The target was an ANR family transcriptional regulator from Vibrio: MNTIQVNYLELAQKACESERESHWFQASEYWRAAFNVAATTANQNWAVCRAEYCRARAGMRLSVKREQNESF

The starting binder was an antibody Fv: VH: QVQLVQSGAEVKKPGASVKVSCKASGYTFPDYFINWVRQAPGQGLEWMGWIFPLDGVTNYAQKVQGRVTMTADTSTSTAYMDLRSLRSDDTAVYYCARGGGEGGGGSFSSMHVWGQGTTVTVSS VL: DIVMTQTPLSLSVTPGQPASISCKSSQSLVDRFGINYLYWYLQKPGQPPQLLIYEASNRFSGVPDRFSGSGSGTDFTLKISRVEAEDVGIYYCMQDRLFLITFGQGTKVEIK

This is the structural model for those sequences.
Amino acid sequence: MNTIQVNYLELAQKACESERESHWFQASEYWRAAFNVAATTANQNWAVCRAEYCRARAGMRLSVKREQNESF
Amino acid sequence: QVQLVQSGAEVKKPGASVKVSCKASGYTFPDYFINWVRQAPGQGLEWMGWIFPLDGVTNYAQKVQGRVTMTADTSTSTAYMDLRSLRSDDTAVYYCARGGGEGGGGSFSSMHVWGQGTTVTVSS
Amino acid sequence: DIVMTQTPLSLSVTPGQPASISCKSSQSLVDRFGINYLYWYLQKPGQPPQLLIYEASNRFSGVPDRFSGSGSGTDFTLKISRVEAEDVGIYYCMQDRLFLITFGQGTKVEIK
């Protein structure tokens, strides 16, 4: 594994932690950063989809707060 | 209260290196990406890359890939941009900028806090 | 890379008159949820850039309401309803759709 692969996993982990805490803007930022350092198309596609979802959910904060602790 | 304060102007010869510092205050430094943006005299803005200070992850613009190293020291809340093998077209003002969080612009690219700029002059 | 093209590159405006700046991207900047990753900055003479508009149409905190952004996808516009002396400077659009940031060339706005 090269340095790019390790960097992706670190940022993706922070994104997942942010999602679990319902910090949707923060999660979106980590996913967008993870996209940039992803080495595979699968990781790129996942990261961009999660980033867009988290960004949209941050815009819906009032309605989303009622669904705390959901898995993604 | 959020501030980015940069090191002073530098004059360099072609082939040398320059290291610009960016000291942050008023926020939790490791949690926010720092962007580096430069501006040649009479020219537009050019993004150079970002660093995430918490774990040191970087992403560089292709034009400067291989010549730039961005680092951060979380103990001093200071980001650094080191540009090597300087050329005359590297003459520019170099800015650090932080995005994220406050004021409704959540993206790390919502760069609403900027350093004052560091002038780097490369002349023979 | 996504190329950002601004027109005009220079604009002389009579005080109190409107101004309009166009920004076109070489690729779409809108995501599947309708978020446009397009930003406007103003760089006043001798100052660092300052954020005006984020996500195509949202004014940043403290930005006067005479500034408005519009557009989606590839075509974006910044409008100043009544130009004031303090609005002089260079305006840049910027995109971060794929997290590789690029700026437009800039539009210089002057008072005549």

The site was largely helical, with nonpolar and aromatic residues such as L11, Y30, A33 and F35 lying among the charges of K14, R32, E52 and R55. Binder residues are marked HC (heavy chain) or LC (light chain), unmarked residues are the target's, and numbering is sequential along each chain. All structures and binding effects, however plausible, were computed rather than measured.

Round 1 tried HC F33D, replacing a CDR-H1 ring that rested on A33. Predicted binding was greatly reduced relative to the starting design, and the model could not place the variant reliably. A carboxylate was probably a poor partner for alanine's methyl group, which offers nothing in return for lost water.

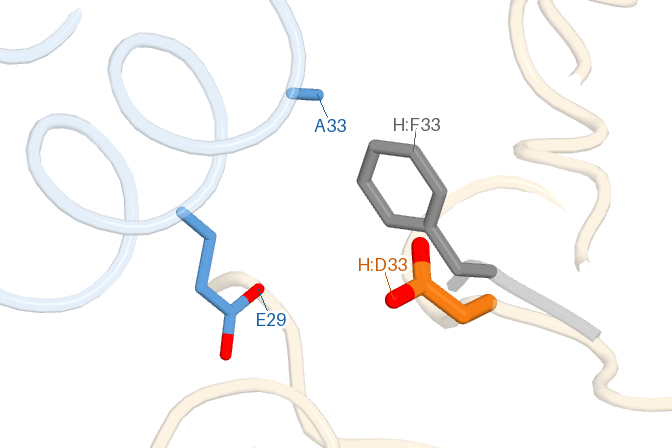
HC F33D is shown near E29 and A33 on the earlier pose, with the old side chain gray, the new one orange and target residues blue. Here and below, any dashes link polar atoms that lie close in one sampled model; the discussion ignores those that don't recur across predictions.

Round 2 combined HC F52Y, LC Y39L and LC L98Y. HC F52 had lain against L11 and Y30, LC Y39 had grazed R32, and LC L98 had met F35. Predicted affinity was lower, with no dependable pose. The added hydroxyls may have suited these nonpolar contacts poorly, but no single change could be blamed.

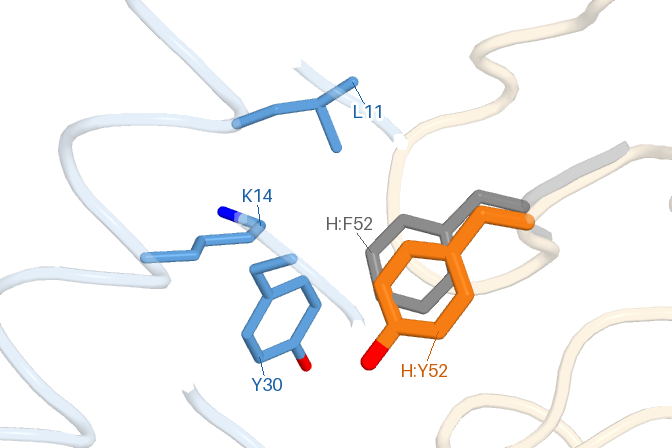
HC F52Y is overlaid on the earlier pose beside L11, K14 and Y30.

Round 3 made HC L54F, LC R32G and LC D96G. HC L54 had touched K14, LC R32 had bonded to E52 and the C49 backbone, and LC D96 had held the target's R32 through a salt bridge and a backbone hydrogen bond. By the model, this variant was far less likely to bind. Its placement was uncertain, and deleting two salt bridges was a plausible cause.

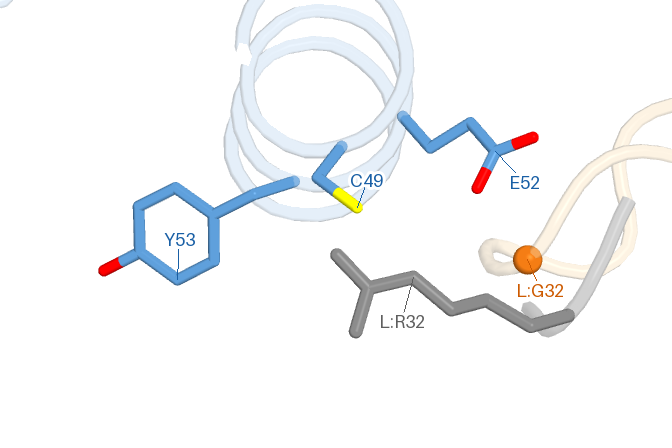
LC R32G is overlaid on the earlier pose near C49, E52 and Y53.

In round 4, LC Y39P replaced the tyrosine that grazed R32. Predicted binding was reduced. The proline made no lasting contact, and the binder shifted, bringing HC E102 to R61 and HC F108 to F25 and R55. Those gains did not explain the decline; proline may have disturbed the backbone supporting CDR-L1.

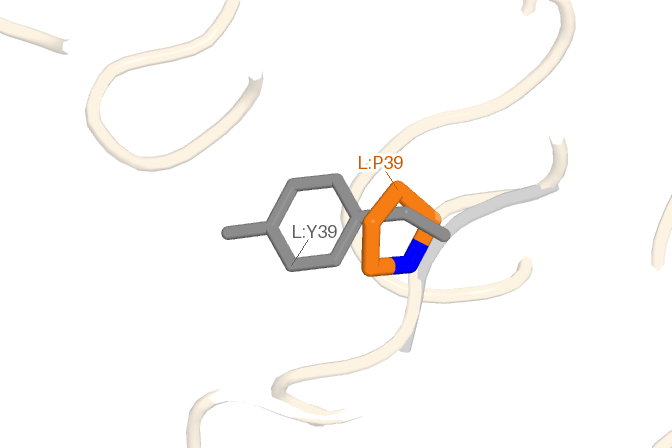
LC Y39P is shown with the old binder overlaid on the new pose.

Round 5 brought together HC F33V, HC V57A and LC R32A, whose original residues had contacted A33, N7, and both C49 and E52, respectively. Modelled affinity came out lower. In a shifted pose, HC V33 had no stable partner, HC A57 met K14, and LC A32 made a backbone hydrogen bond to E52. Losing the ring, the salt bridge or both could have been responsible.

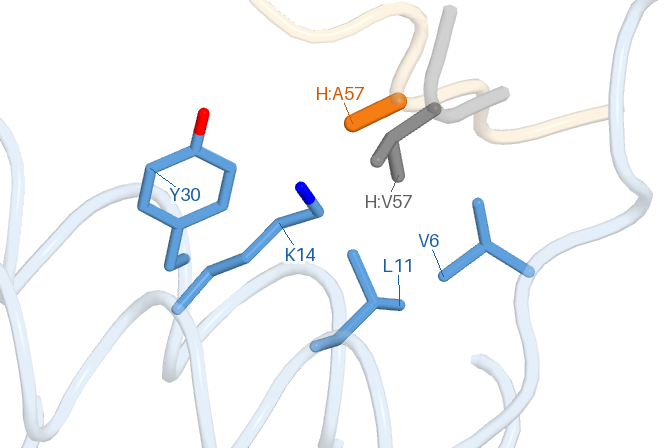
HC V57A appears with V6, L11, K14 and Y30.

Round 6 tested LC R32K alone, at the arginine that engaged E52 and the C49 backbone. Predicted binding was sharply reduced, and no convincing pose emerged. Since lysine kept the charge, arginine's reach and its several hydrogen-bond donors probably mattered.

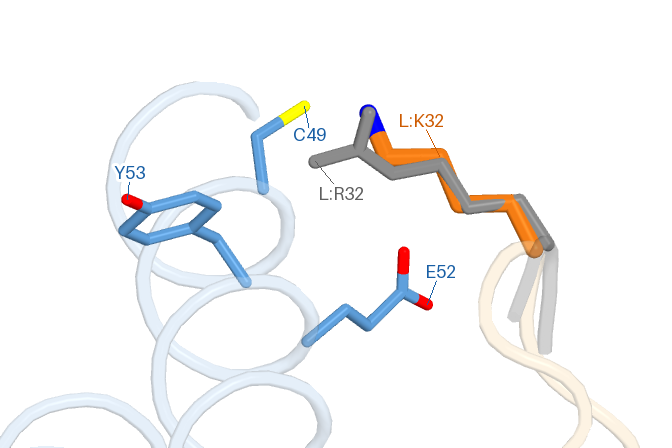
LC R32K is overlaid on the earlier pose beside C49, E52 and Y53.

Round 7 introduced HC G99R, LC F33Y and LC F99T. HC G99 had lacked a steady partner, LC F33 had covered E52, Y53 and A56, and LC F99 had leaned on R32, F35 and N36. Predicted binding was improved, and the variant became the current lead with all three changes. The pose moved, and HC R99 lay against F25 and formed a salt bridge with E29, despite the nearby positive R32. LC Y33 kept its predecessor's contacts, while LC T99 retained only F35. Elsewhere HC F108 reached F25 and A58, and LC L98 reached V48. The new charge pair and wider packing may both have helped, though no change was isolated.

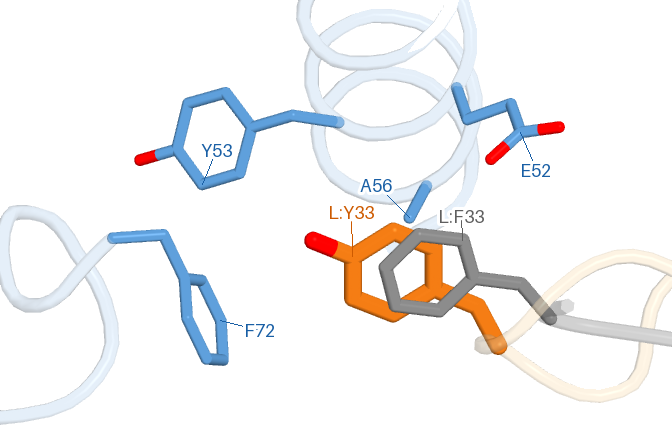
LC F33Y is shown with E52, Y53, A56 and F72.

In round 8, HC W50R replaced an indole that sat on A33. Predicted binding was essentially unchanged, so the current lead stayed. The arginine lay near the like-charged R32, and the binder shifted, gaining hydrogen bonds from HC D31 to Q26 and Y30 but losing the HC D55 bridge to K14. Gains and losses apparently balanced.

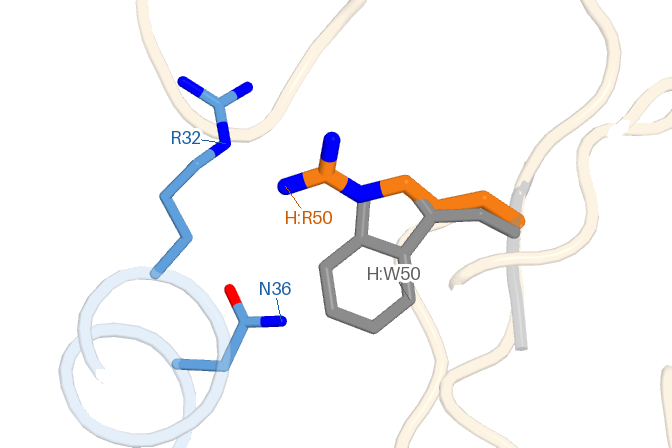
HC W50R appears beside R32 and N36.

Round 9 combined HC F52I, HC S107I and LC L98W. HC F52 had contacted Q26 and Y30, HC S107 had brushed F25, and LC L98 had nestled against F35 and V48, with a backbone hydrogen bond to R32. The model judged the variant less likely to bind. In the altered pose, HC I52 met L11, HC I107 met F25 and L62, and LC W98 kept F35 and V48 while its backbone bond moved to N36. The reshaped side chains may have fitted less well, but the contacts gave no clear cause.

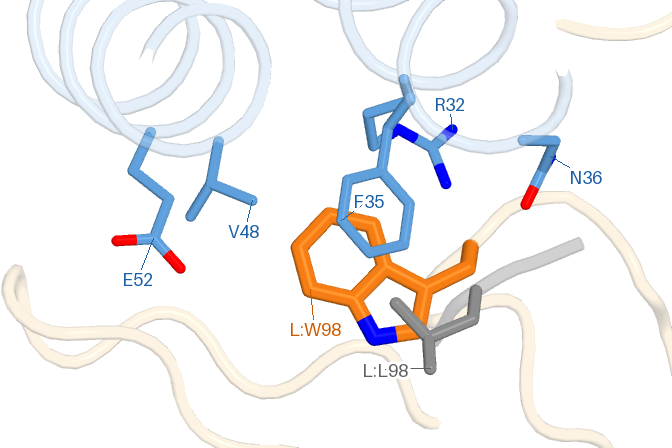
LC L98W is shown among R32, F35, N36, V48 and E52.

Round 10 tried LC R97L, replacing a CDR-L3 arginine that formed a salt bridge with E52. Predicted affinity stayed about level, and the change was not kept. The leucine made a backbone hydrogen bond to R32, while HC F52 gained L11 and HC L54 gained K14. This particular bridge to E52 therefore seemed dispensable.

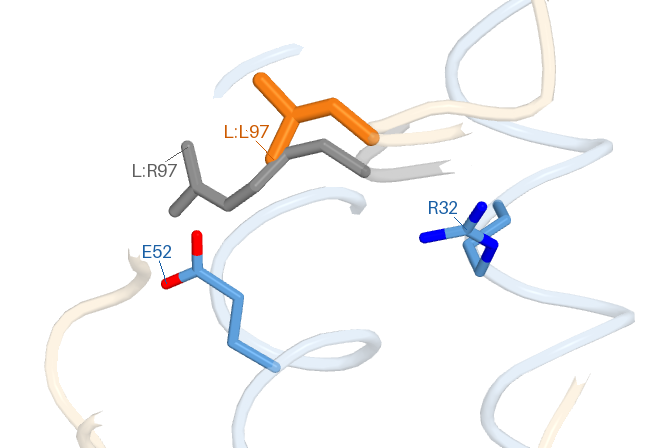
LC R97L appears with R32 and E52.

Round 11 made HC F33I, at a ring that in the current lead lay against E29. Predicted binding was reduced. Isoleucine still touched E29, but the pose moved, suggesting that a branched aliphatic group could not stand in for the flat aromatic face.

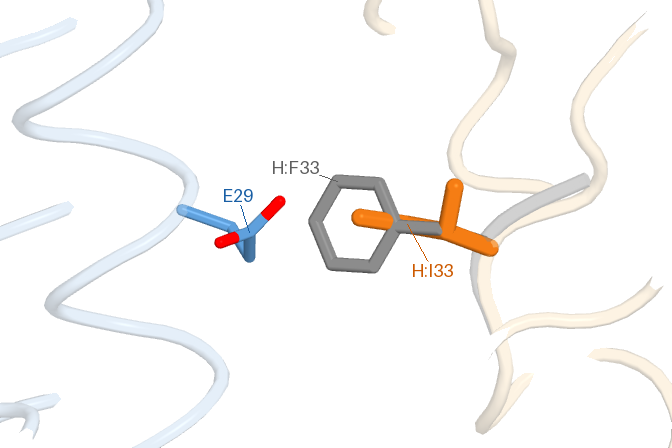
HC F33I is shown next to E29.

Round 12 applied LC R97S to the arginine paired with E52. Predicted affinity was higher, and the serine joined the current lead. It made a backbone hydrogen bond to R32. As the binder resettled, HC F33 gained Q26 and Y30, and HC W50 hydrogen-bonded to E29, which lost its bridge to HC R99. Leucine had also removed the charge and made that backbone bond without benefit, so serine's small size or polarity was the likelier advantage.

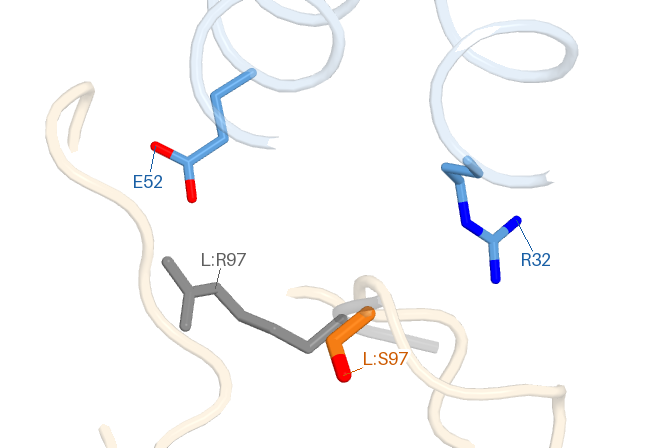
LC R97S is drawn beside R32 and E52.

Round 13 combined HC F52S, LC D31N and LC Y39F. HC F52 had rested on Q26 and Y30, LC D31 had pressed against the like-charged E52, and LC Y39 had lightly touched R55. The variant was much less likely to bind, by the model. HC S52 touched and hydrogen-bonded to Y30, but neither new LC residue held a contact, and the shifted heavy chain lost packing elsewhere on F25, Y30 and A33. Removing the HC ring may have outweighed any relief of charge repulsion, although the effects could not be separated.

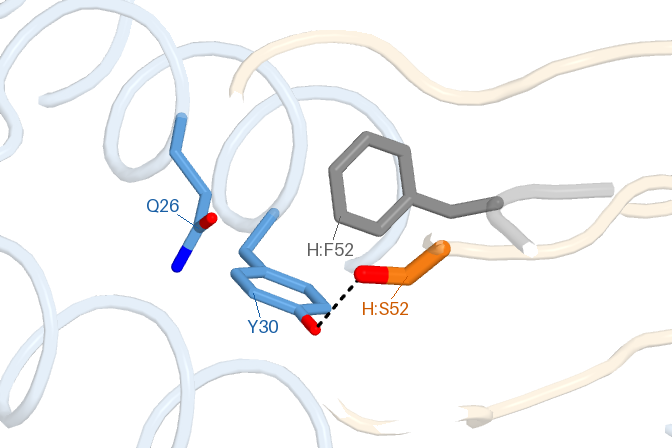
HC F52S appears with Q26 and Y30.

In round 14, HC D55G removed a CDR-H2 carboxylate that bridged to K14 and hydrogen-bonded to Y30. Predicted binding was improved, and this variant became the current lead. The glycine only skimmed V6. In the new pose, HC D31 bonded to Q26 and Y30, and HC F33 exchanged F25, Q26 and Y30 for R32. Glycine's small size or backbone freedom perhaps let the neighboring loops seat better.

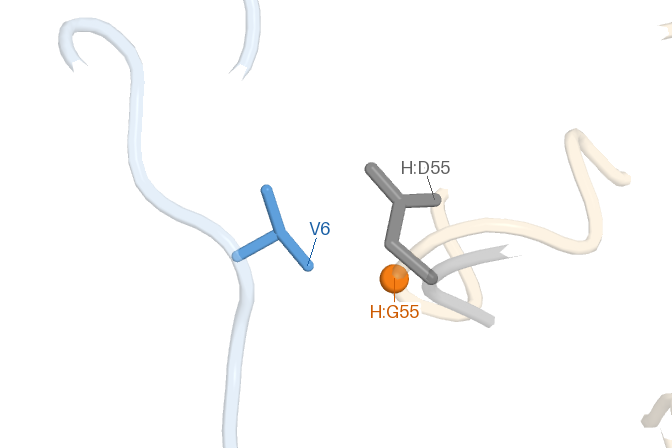
HC D55G is shown near V6.

Round 15 tried HC G103D at a CDR-H3 position with no persistent target contact. Predicted binding was about the same, and the current lead was retained. The aspartate found no steady partner either, and probably remained in solvent.

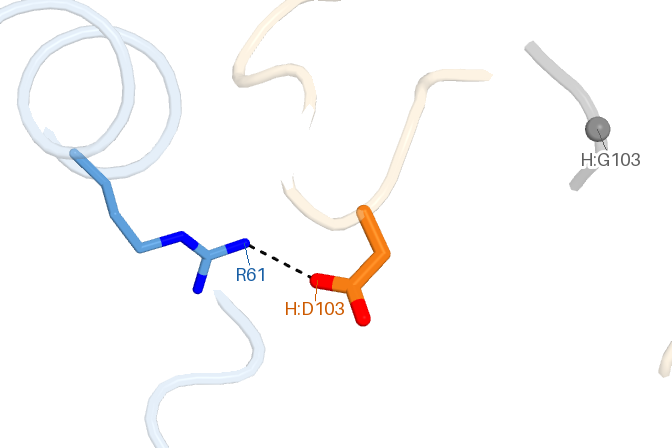
HC G103D is drawn with R61.

The best design overall came from round 14 and carried HC D55G, HC G99R, LC F33Y, LC R97S and LC F99T. Its predicted binding was greatly improved over the start, and its interface was modelled with confidence. Its sequence was: VH: QVQLVQSGAEVKKPGASVKVSCKASGYTFPDYFINWVRQAPGQGLEWMGWIFPLGGVTNYAQKVQGRVTMTADTSTSTAYMDLRSLRSDDTAVYYCARRGGEGGGGSFSSMHVWGQGTTVTVSS VL: DIVMTQTPLSLSVTPGQPASISCKSSQSLVDRYGINYLYWYLQKPGQPPQLLIYEASNRFSGVPDRFSGSGSGTDFTLKISRVEAEDVGIYYCMQDSLTLITFGQGTKVEIK

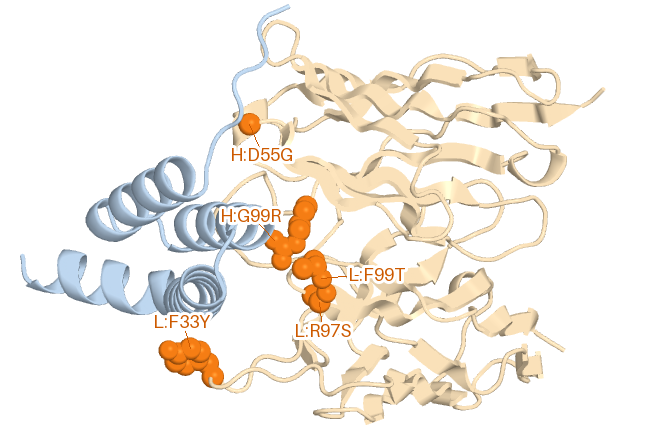
The final complex is shown with the target pale blue, the binder pale orange and the side chains that differ from the start as orange spheres.

Taken together, the predictions favored aromatic rings at HC 33, against E29, R32 and A33, and at HC 52, against L11, Y30 and A33, although only HC 33 was varied alone. Further packing came from HC F108 on F25, R55 and A58, LC Y33 on E52, Y53 and A56, and LC L98 on F35 and V48. Complementary charges completed the final interface: LC R32 with E52, HC R99 with E29, LC D96 with R32, and LC E55 with R55.

Not every salt bridge was worth keeping, since the model preferred serine at LC 97 and glycine at HC 55 to the charged residues they replaced. It disfavored acidic or branched aliphatic side chains at HC 33, proline at LC 39, and loss of the arginine at LC 32, even to lysine.